# Fitting a nanobody to a molybdopterin synthase sulfur carrier subunit

How does one binder satisfy a surface that is both greasy and polar? Our site, on the molybdopterin synthase sulfur carrier subunit of Euwallacea, mixes hydrocarbon side chains with charges, amides and backbone groups. Covering hydrocarbon is generally favorable, but a polar group stripped of water needs a new partner.

The target sequence: MVVKVKLLLFARARELAGKSVDTLILPDALSCHNLLEIIVKQYSLQQIKSNILISVNQDLCHIEDHLSLSEGDEVAIIPPLSGG

The starting nanobody: QVQLVESGGGSVQAGGSLRLSCAASGQTRSIDAAGWFRQAPGKEREGVAALFPAIDYTYYADSVKGRFTVSLDNAKNTVYLQMNSLKPEDTALYYCAAQVRYLSGSSGYSVSLYWGQGTQVTVSA

All structures and outcomes here are computed predictions, and none has been measured. Numbering runs sequentially along each chain, without an antibody scheme. Each candidate is made from, and compared with, the best design so far, called the parent.

## p.Tyr59Phe, p.Gln99Asn and p.Arg101Glu

Problem: Should we consider this candidate a downgrade from the starting design?

Solution: Yes, a predicted downgrade, so the parent stays. In CDR3, Arg101 hydrogen-bonds to the backbone of target Lys41 and Gln42, whereas glutamate, unable to donate such bonds, only grazes Lys41. In CDR2, Phe59 loses tyrosine's bond to the target Met1 backbone. Asn99 keeps glutamine's contacts. The lost bonds plausibly outweigh a new salt bridge between binder Asp32 and target Lys41.

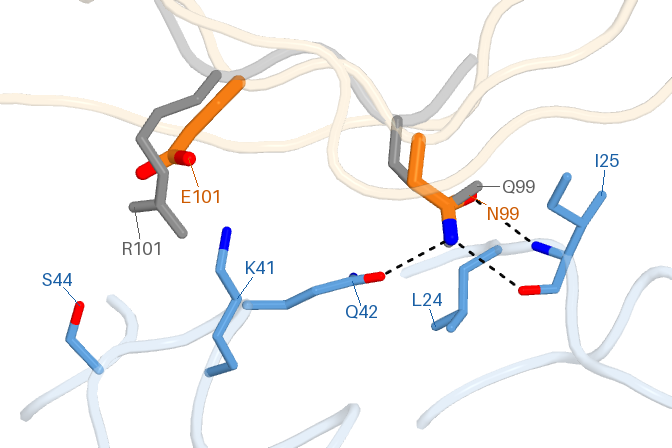
Changes p.Gln99Asn and p.Arg101Glu near target Ile25, Lys41 and Gln42, with old side chains gray, new ones orange and target residues blue. Only one of the repeated predictions is pictured each time, with dashes for its possible hydrogen bonds; the text follows the consensus of the predictions, so the two can differ.

## p.Asp32Leu and p.Gly108Pro

Problem: Were the binder to carry this pair, how would it fare?

Solution: Likely better than the parent, and both changes carry forward. In CDR1, Asp32 hardly reaches target Gln42, while leucine rests against it and should be cheaper to bury. Position 108 in CDR3 has no stable contact either way, though proline may stiffen the loop. Binder Ala54 also gains a backbone hydrogen bond to target Lys41. Either change could be responsible.

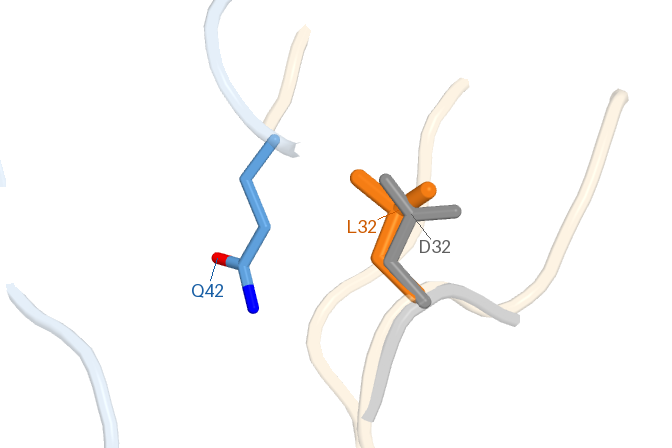
Change p.Asp32Leu beside target Gln42.

## p.Ala97Leu and p.Arg101Phe

Problem: If these CDR3 changes were adopted, would they be worth keeping?

Solution: No, predicted binding declines sharply. The candidate cannot be placed reliably on the target, so we reason from the parent. Phenylalanine cannot reproduce Arg101's hydrogen bonds to the target backbone, and leucine may crowd the spot where Ala97 brushes target Ile25.

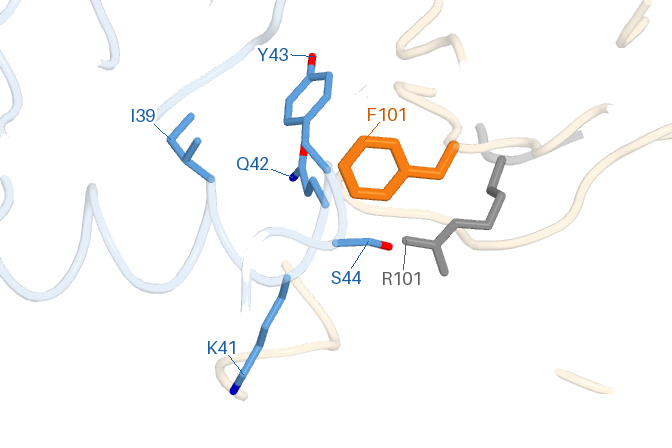
Change p.Arg101Phe laid onto the parent's pose, near target Lys41, Gln42 and Ser44.

## p.Phe52Met

Problem: Can you tell whether p.Phe52Met gives the target a stronger partner?

Solution: No stronger: a far weaker one is predicted, and Phe52 stays. This CDR2 ring lies against target Val2, Ile25, Leu26 and Pro27, while the methionine candidate finds no dependable binding mode. Since methionine is also hydrophobic, we can infer that the patch needs the ring's broad, rigid shape as well.

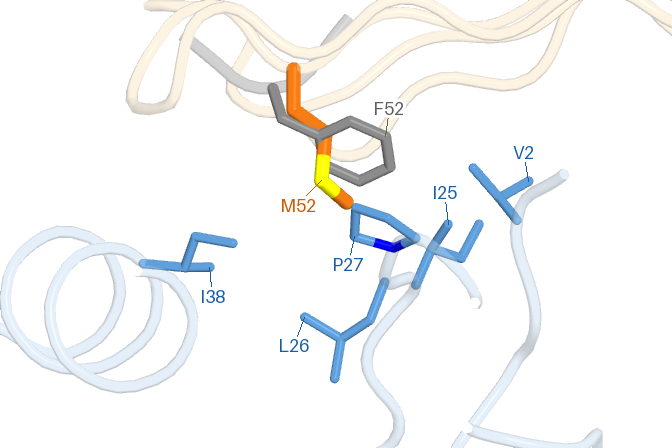
Change p.Phe52Met among target Val2, Ile25, Leu26 and Pro27.

## p.Arg101Leu

Problem: Does p.Arg101Leu improve recognition of the target?

Solution: No, modelled recognition worsens, and the parent stands. Arginine's bonds to the backbone of target Lys41 and Gln42 vanish, and leucine makes no lasting contact in return. This single change suggests that position 101 benefits from a hydrogen-bond donor.

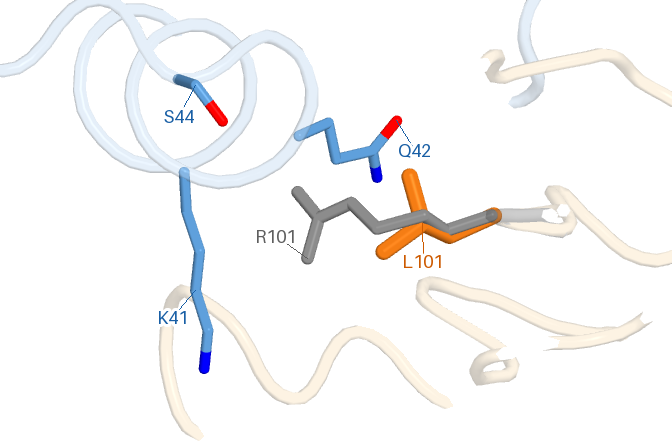
Change p.Arg101Leu near target Lys41, Gln42 and Ser44.

## p.Ala33Asn, p.Ile55Val and p.Val111Ser

Problem: Could these changes weaken the interaction?

Solution: Yes, they are predicted to weaken it, and none is kept. In CDR3, Ser111 trades valine's packing against target Tyr43 for hydrogen bonds to target Gln42. Val55 in CDR2 still meets the target helix, which Asn33 in CDR1 only skims. Elsewhere, binder Ala54 loses its packing with target Ile38 and its bond to target Lys41. The new polar contacts may not repay these losses.

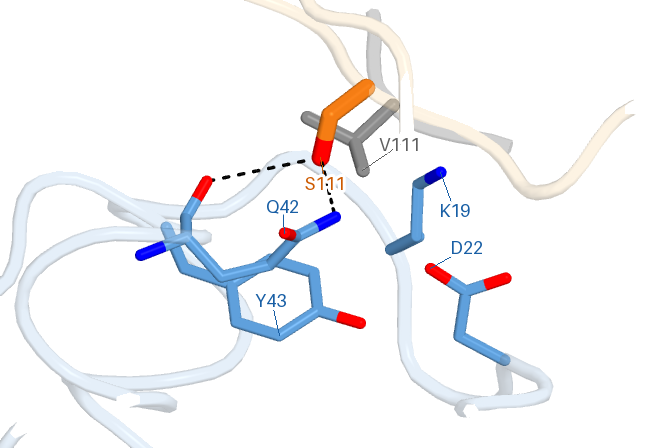
Change p.Val111Ser near target Lys19, Gln42 and Tyr43.

## p.Leu103Ser, p.Tyr109Arg and p.Val111Thr

Problem: Should this CDR3 trio count as a downgrade from the parent?

Solution: No, it is a predicted upgrade and becomes the parent. Positions 103 and 109 have no persistent target contact before or after. Thr111 keeps the backbone hydrogen bond to target Lys19 but loses the packing against target Tyr43. The contacts do not explain this gain.

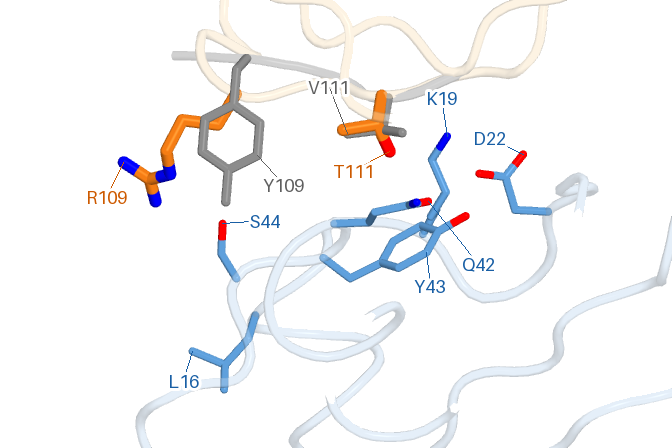
Changes p.Val111Thr and p.Tyr109Arg with target Lys19, Gln42 and Tyr43.

## p.Leu32Phe and p.Ala54Ser

Problem: How would a binder carrying these two fare against the target?

Solution: Likely far worse than the parent, which remains. Phe32 adds target Lys41 to leucine's contact with target Gln42. In CDR2, however, Ala54's snug fit against target Ile38 and Lys41 becomes a glancing touch with serine, and binder Arg101 loses its bond to that lysine's backbone. The ring, the hydroxyl or both may unsettle the fit along the helix.

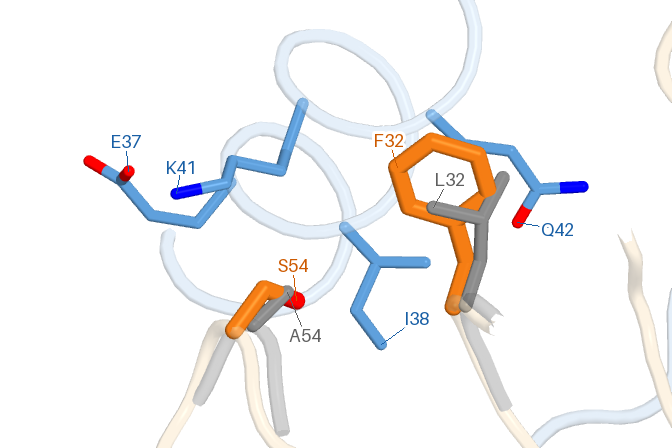
Changes p.Ala54Ser and p.Leu32Phe beside target Ile38, Lys41 and Gln42.

## p.Ile55Leu and p.Arg101Leu

Problem: Would this pair be worth keeping for binding purposes?

Solution: No, computed binding falls steeply, and no trustworthy pose emerges. Leucine at 101 has already proved unfavorable alone in the predictions. Moving the side-chain branch at 55 may also disturb isoleucine's fit against target Asn34 and Ile38.

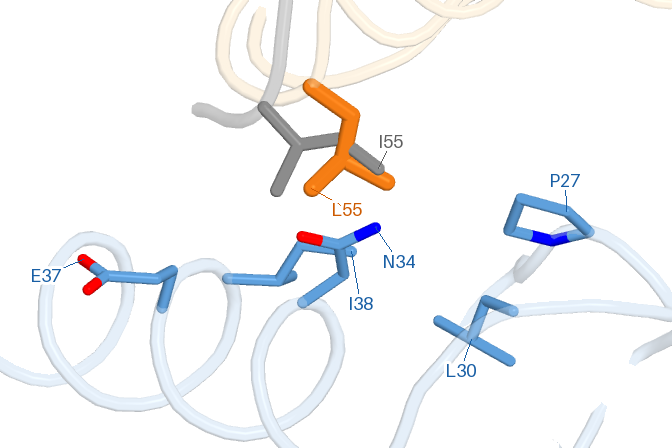
Change p.Ile55Leu near target Asn34, Glu37 and Ile38.

## p.Leu32Trp, p.Phe52Leu and p.Thr111Ser

Problem: Does this combination offer the target a stronger partner?

Solution: No, a much weaker one is expected, so we leave it. Its position on the target is uncertain. Leu52 removes the ring covering the patch around target Ile25, as methionine does, and Trp32 adds considerable bulk beside target Gln42. Serine could in principle keep Thr111's backbone bond to target Lys19.

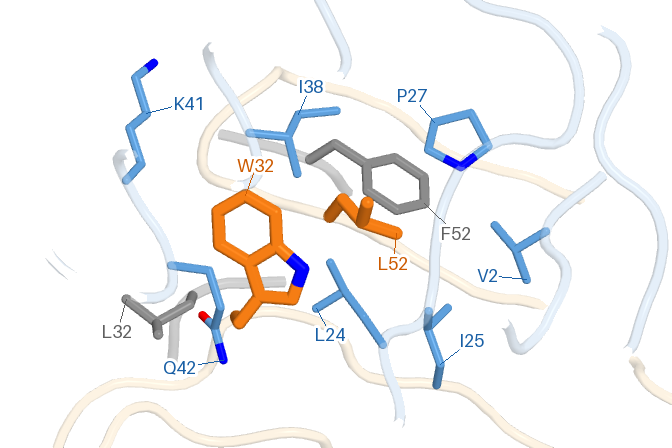
Changes p.Phe52Leu and p.Leu32Trp with target Val2, Ile25, Pro27 and Gln42.

## p.Thr28Phe, p.Ala33Ser and p.Ser110Gly

Problem: Do these changes confer improved recognition?

Solution: Yes, predicted recognition improves, and all three carry forward. Neither Phe28 nor Ser33 in CDR1 holds a target contact, and Gly110 in CDR3 gains only light touches on target Lys19, Val21 and Asp22.

The pose shifts, however. Binder Leu32 now reaches target Lys41, framework Phe37 meets target Ile25, and binder Gln99 bonds to that isoleucine's backbone. The bonds from binder Arg101 to target Gln42 and from binder Thr111 to target Lys19 disappear. Glycine's flexibility may permit this resettling, but no candidate isolates it.

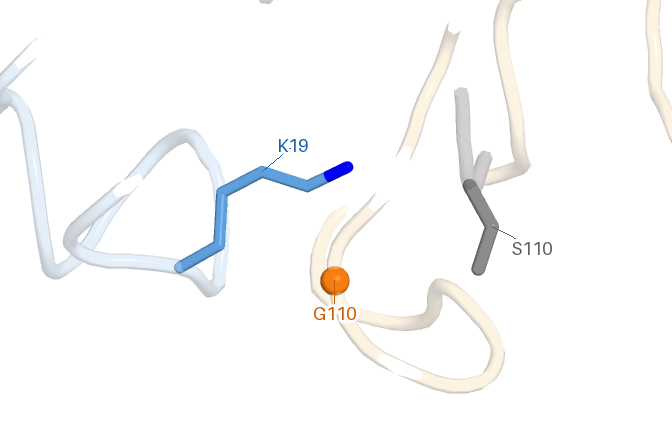
Change p.Ser110Gly near target Lys19, with the old binder laid onto the new pose.

## p.Leu32Ser, p.Thr111Phe and p.Ser112Lys

Problem: Might this set weaken the interaction?

Solution: Yes, severely in the prediction, so the parent stays. No reliable complex forms in the model. In the parent's CDR3, Ser112 hydrogen-bonds to target Lys19, Asp22 and Gln42, a network that a long lysine probably cannot preserve. Ser32 also shortens the side chain resting on target Lys41 and Gln42, while Phe111 enlarges a residue that scarcely meets the target.

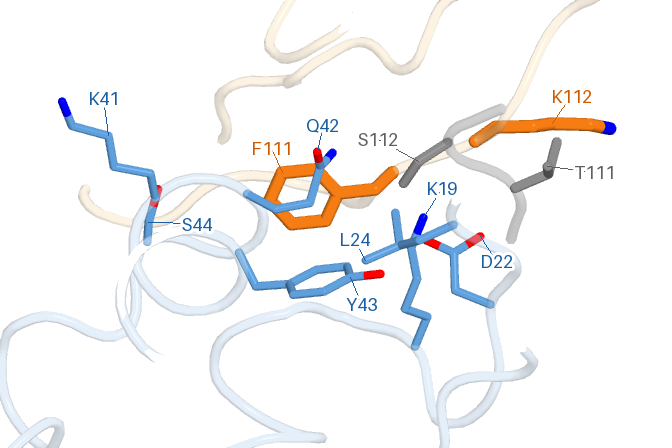
Changes p.Thr111Phe and p.Ser112Lys laid onto the parent's pose, near target Lys19, Asp22 and Gln42.

## p.Tyr57Ser, p.Thr111Leu and p.Leu113Tyr

Problem: Would you call this candidate a downgrade?

Solution: Yes, a large predicted downgrade, and it is dropped. With its pose unresolved, our clues come from the parent. Serine removes the CDR2 ring lying against target Pro27, and tyrosine may not fit where Leu113 of CDR3 meets target Lys4, Thr23 and Ile25. Leu111's share is unknown.

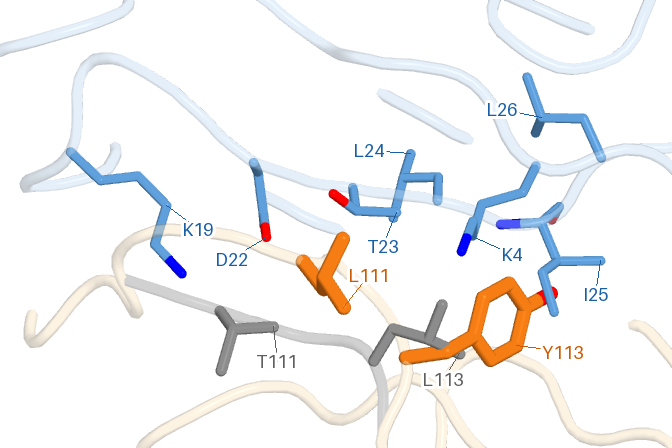
Changes p.Leu113Tyr and p.Thr111Leu laid onto the parent's pose, near target Lys4, Lys19 and Ile25.

## p.Ser104Arg and p.Ser112Glu

Problem: With these two charges in CDR3, how would the binder fare?

Solution: Likely far worse, so both serines remain. No convincing pose is found. Ser104 has no regular target contact, which directs suspicion to position 112, where glutamate would replace a well-connected hydroxyl and bring negative charge near target Asp22. Neither change is tested alone.

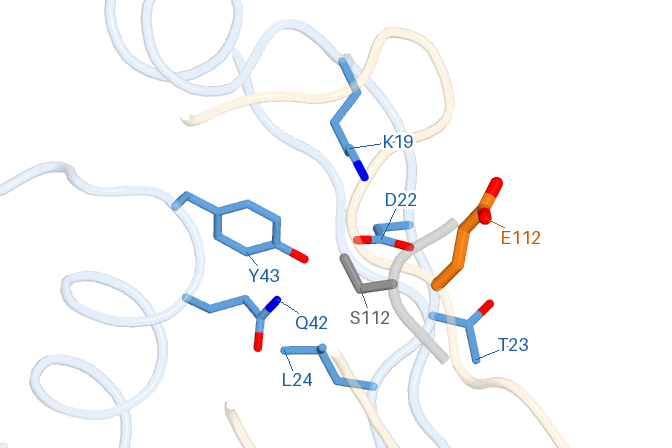
Change p.Ser112Glu laid onto the parent's pose, near target Lys19, Asp22 and Gln42.

## p.Ile55Leu, p.Val100Asp and p.Gly105Tyr

Problem: If we adopted these three, would they earn their place?

Solution: No, predicted binding declines greatly. Yet Leu55 still meets target Asn34 and Ile38, Asp100 in CDR3 keeps the backbone bond to target Gln42, and position 105 stays unengaged. Binder Gln99 does leave target Ile25 and bonds instead to the target Thr23 backbone. That slip may matter, but the contacts only partly explain so large a loss.

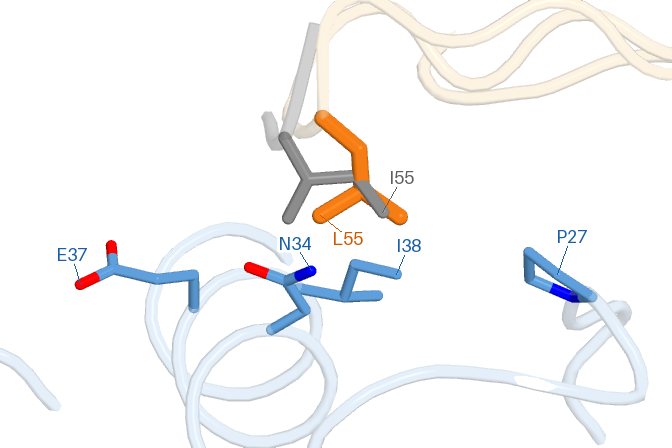
Change p.Ile55Leu beside target Pro27, Asn34 and Ile38.

## p.Arg101Gln

Problem: Would you expect p.Arg101Gln to give the target a stronger partner?

Solution: Yes, a stronger partner is predicted, and it becomes the parent. By now Arg101 bonds to target Ser44. Glutamine keeps that bond and adds one to the target Lys41 backbone. Unlike leucine, phenylalanine or glutamate, its side chain can donate hydrogen bonds, so donation seems to matter here more than positive charge.

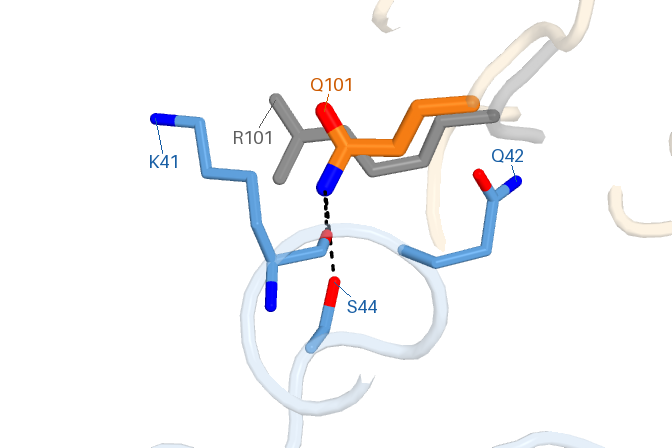
Change p.Arg101Gln near target Lys41, Gln42 and Ser44.

## p.Leu32Tyr

Problem: Does p.Leu32Tyr bring better recognition?

Solution: No, computed recognition worsens markedly, and leucine stays. Both side chains lie against target Lys41 and Gln42, but with tyrosine, binder Gln99 loses its packing against target Ile25. The larger ring may nudge the interface out of line, which would also fit the candidates carrying phenylalanine and tryptophan here.

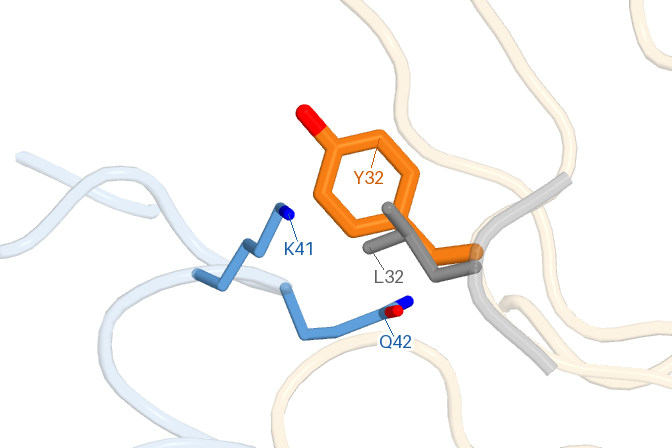
Change p.Leu32Tyr beside target Lys41 and Gln42.

## p.Leu32Asp, p.Pro108Gly and p.Thr111Val

Problem: Could restoring these starting residues weaken the interaction?

Solution: Yes, it is expected to weaken greatly, so the parent holds. Asp32 forms a salt bridge with target Lys41 in place of leucine's packing, and Val111 settles against target Gln42. However, backbone bonds from binder Val100 to target Gln42 and from binder Gly110 to target Lys19 are lost, perhaps because Gly108 loosens CDR3. A new salt bridge does not guarantee a gain.

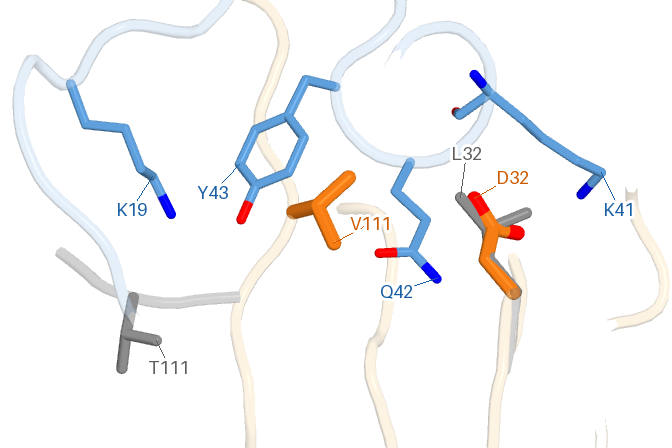
Changes p.Thr111Val and p.Leu32Asp near target Lys19, Lys41 and Gln42, with the old binder laid onto the new pose.

## p.Leu32Pro, p.Tyr59Ser and p.Leu113Phe

Problem: Should we regard this combination as a downgrade?

Solution: Yes, a substantial predicted downgrade, and it is not kept. The model cannot settle on a pose. Three packing residues change at once: Leu32 against target Lys41 and Gln42, Tyr59 against target Met1 and Val2, and Leu113 against target Lys4 and Ile25. Any of them could account for the decline.

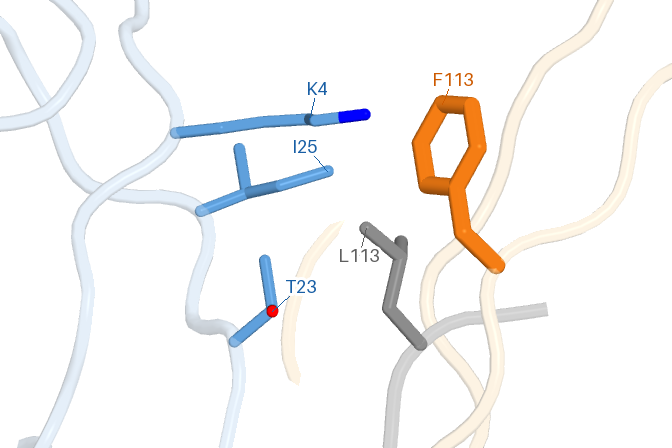
Change p.Leu113Phe near target Lys4, Thr23 and Ile25.

## What does this target want?

The best design carries p.Thr28Phe, p.Asp32Leu, p.Ala33Ser, p.Arg101Gln, p.Leu103Ser, p.Gly108Pro, p.Tyr109Arg, p.Ser110Gly and p.Val111Thr. It is predicted to be far better than the start, with a confidently modelled interface.

Its sequence: QVQLVESGGGSVQAGGSLRLSCAASGQFRSILSAGWFRQAPGKEREGVAALFPAIDYTYYADSVKGRFTVSLDNAKNTVYLQMNSLKPEDTALYYCAAQVQYSSGSSPRGTSLYWGQGTQVTVSA

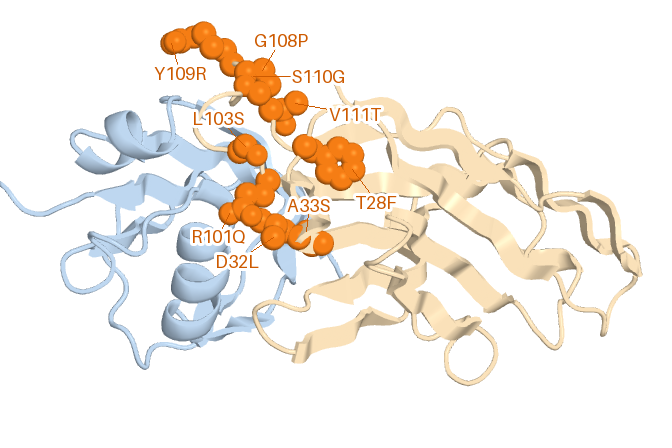
The final complex, with the target pale blue, the binder pale orange and side chains that differ from the start as orange spheres.

The predictions favor a well-shaped hydrophobic cover for target Val2, Ile25 and Pro27. On the binder, Phe52 is central, supported by Tyr57, Tyr59, Leu113 and framework Phe37 and Trp115. Along the target helix they favor medium aliphatic side chains, with binder Ile55 against target Asn34 and Ile38, and binder Leu32 against target Lys41 and Gln42.

For the polar surface, they favor neutral hydrogen-bonding groups from CDR3. Gln99 reaches the target Ile25 backbone, Gln101 reaches target Lys41 and Ser44, and the small Ser112 links target Asp22 and Gln42. The backbones of binder Val100 and Gly110 add further bonds.

The single changes argue against losing the ring at 52, adding one at 32, or removing the donor at 101. Less certainly, the combined changes argue against long charged side chains at 112, aromatic ones at 113, and shrinking the tyrosines at 57 and 59.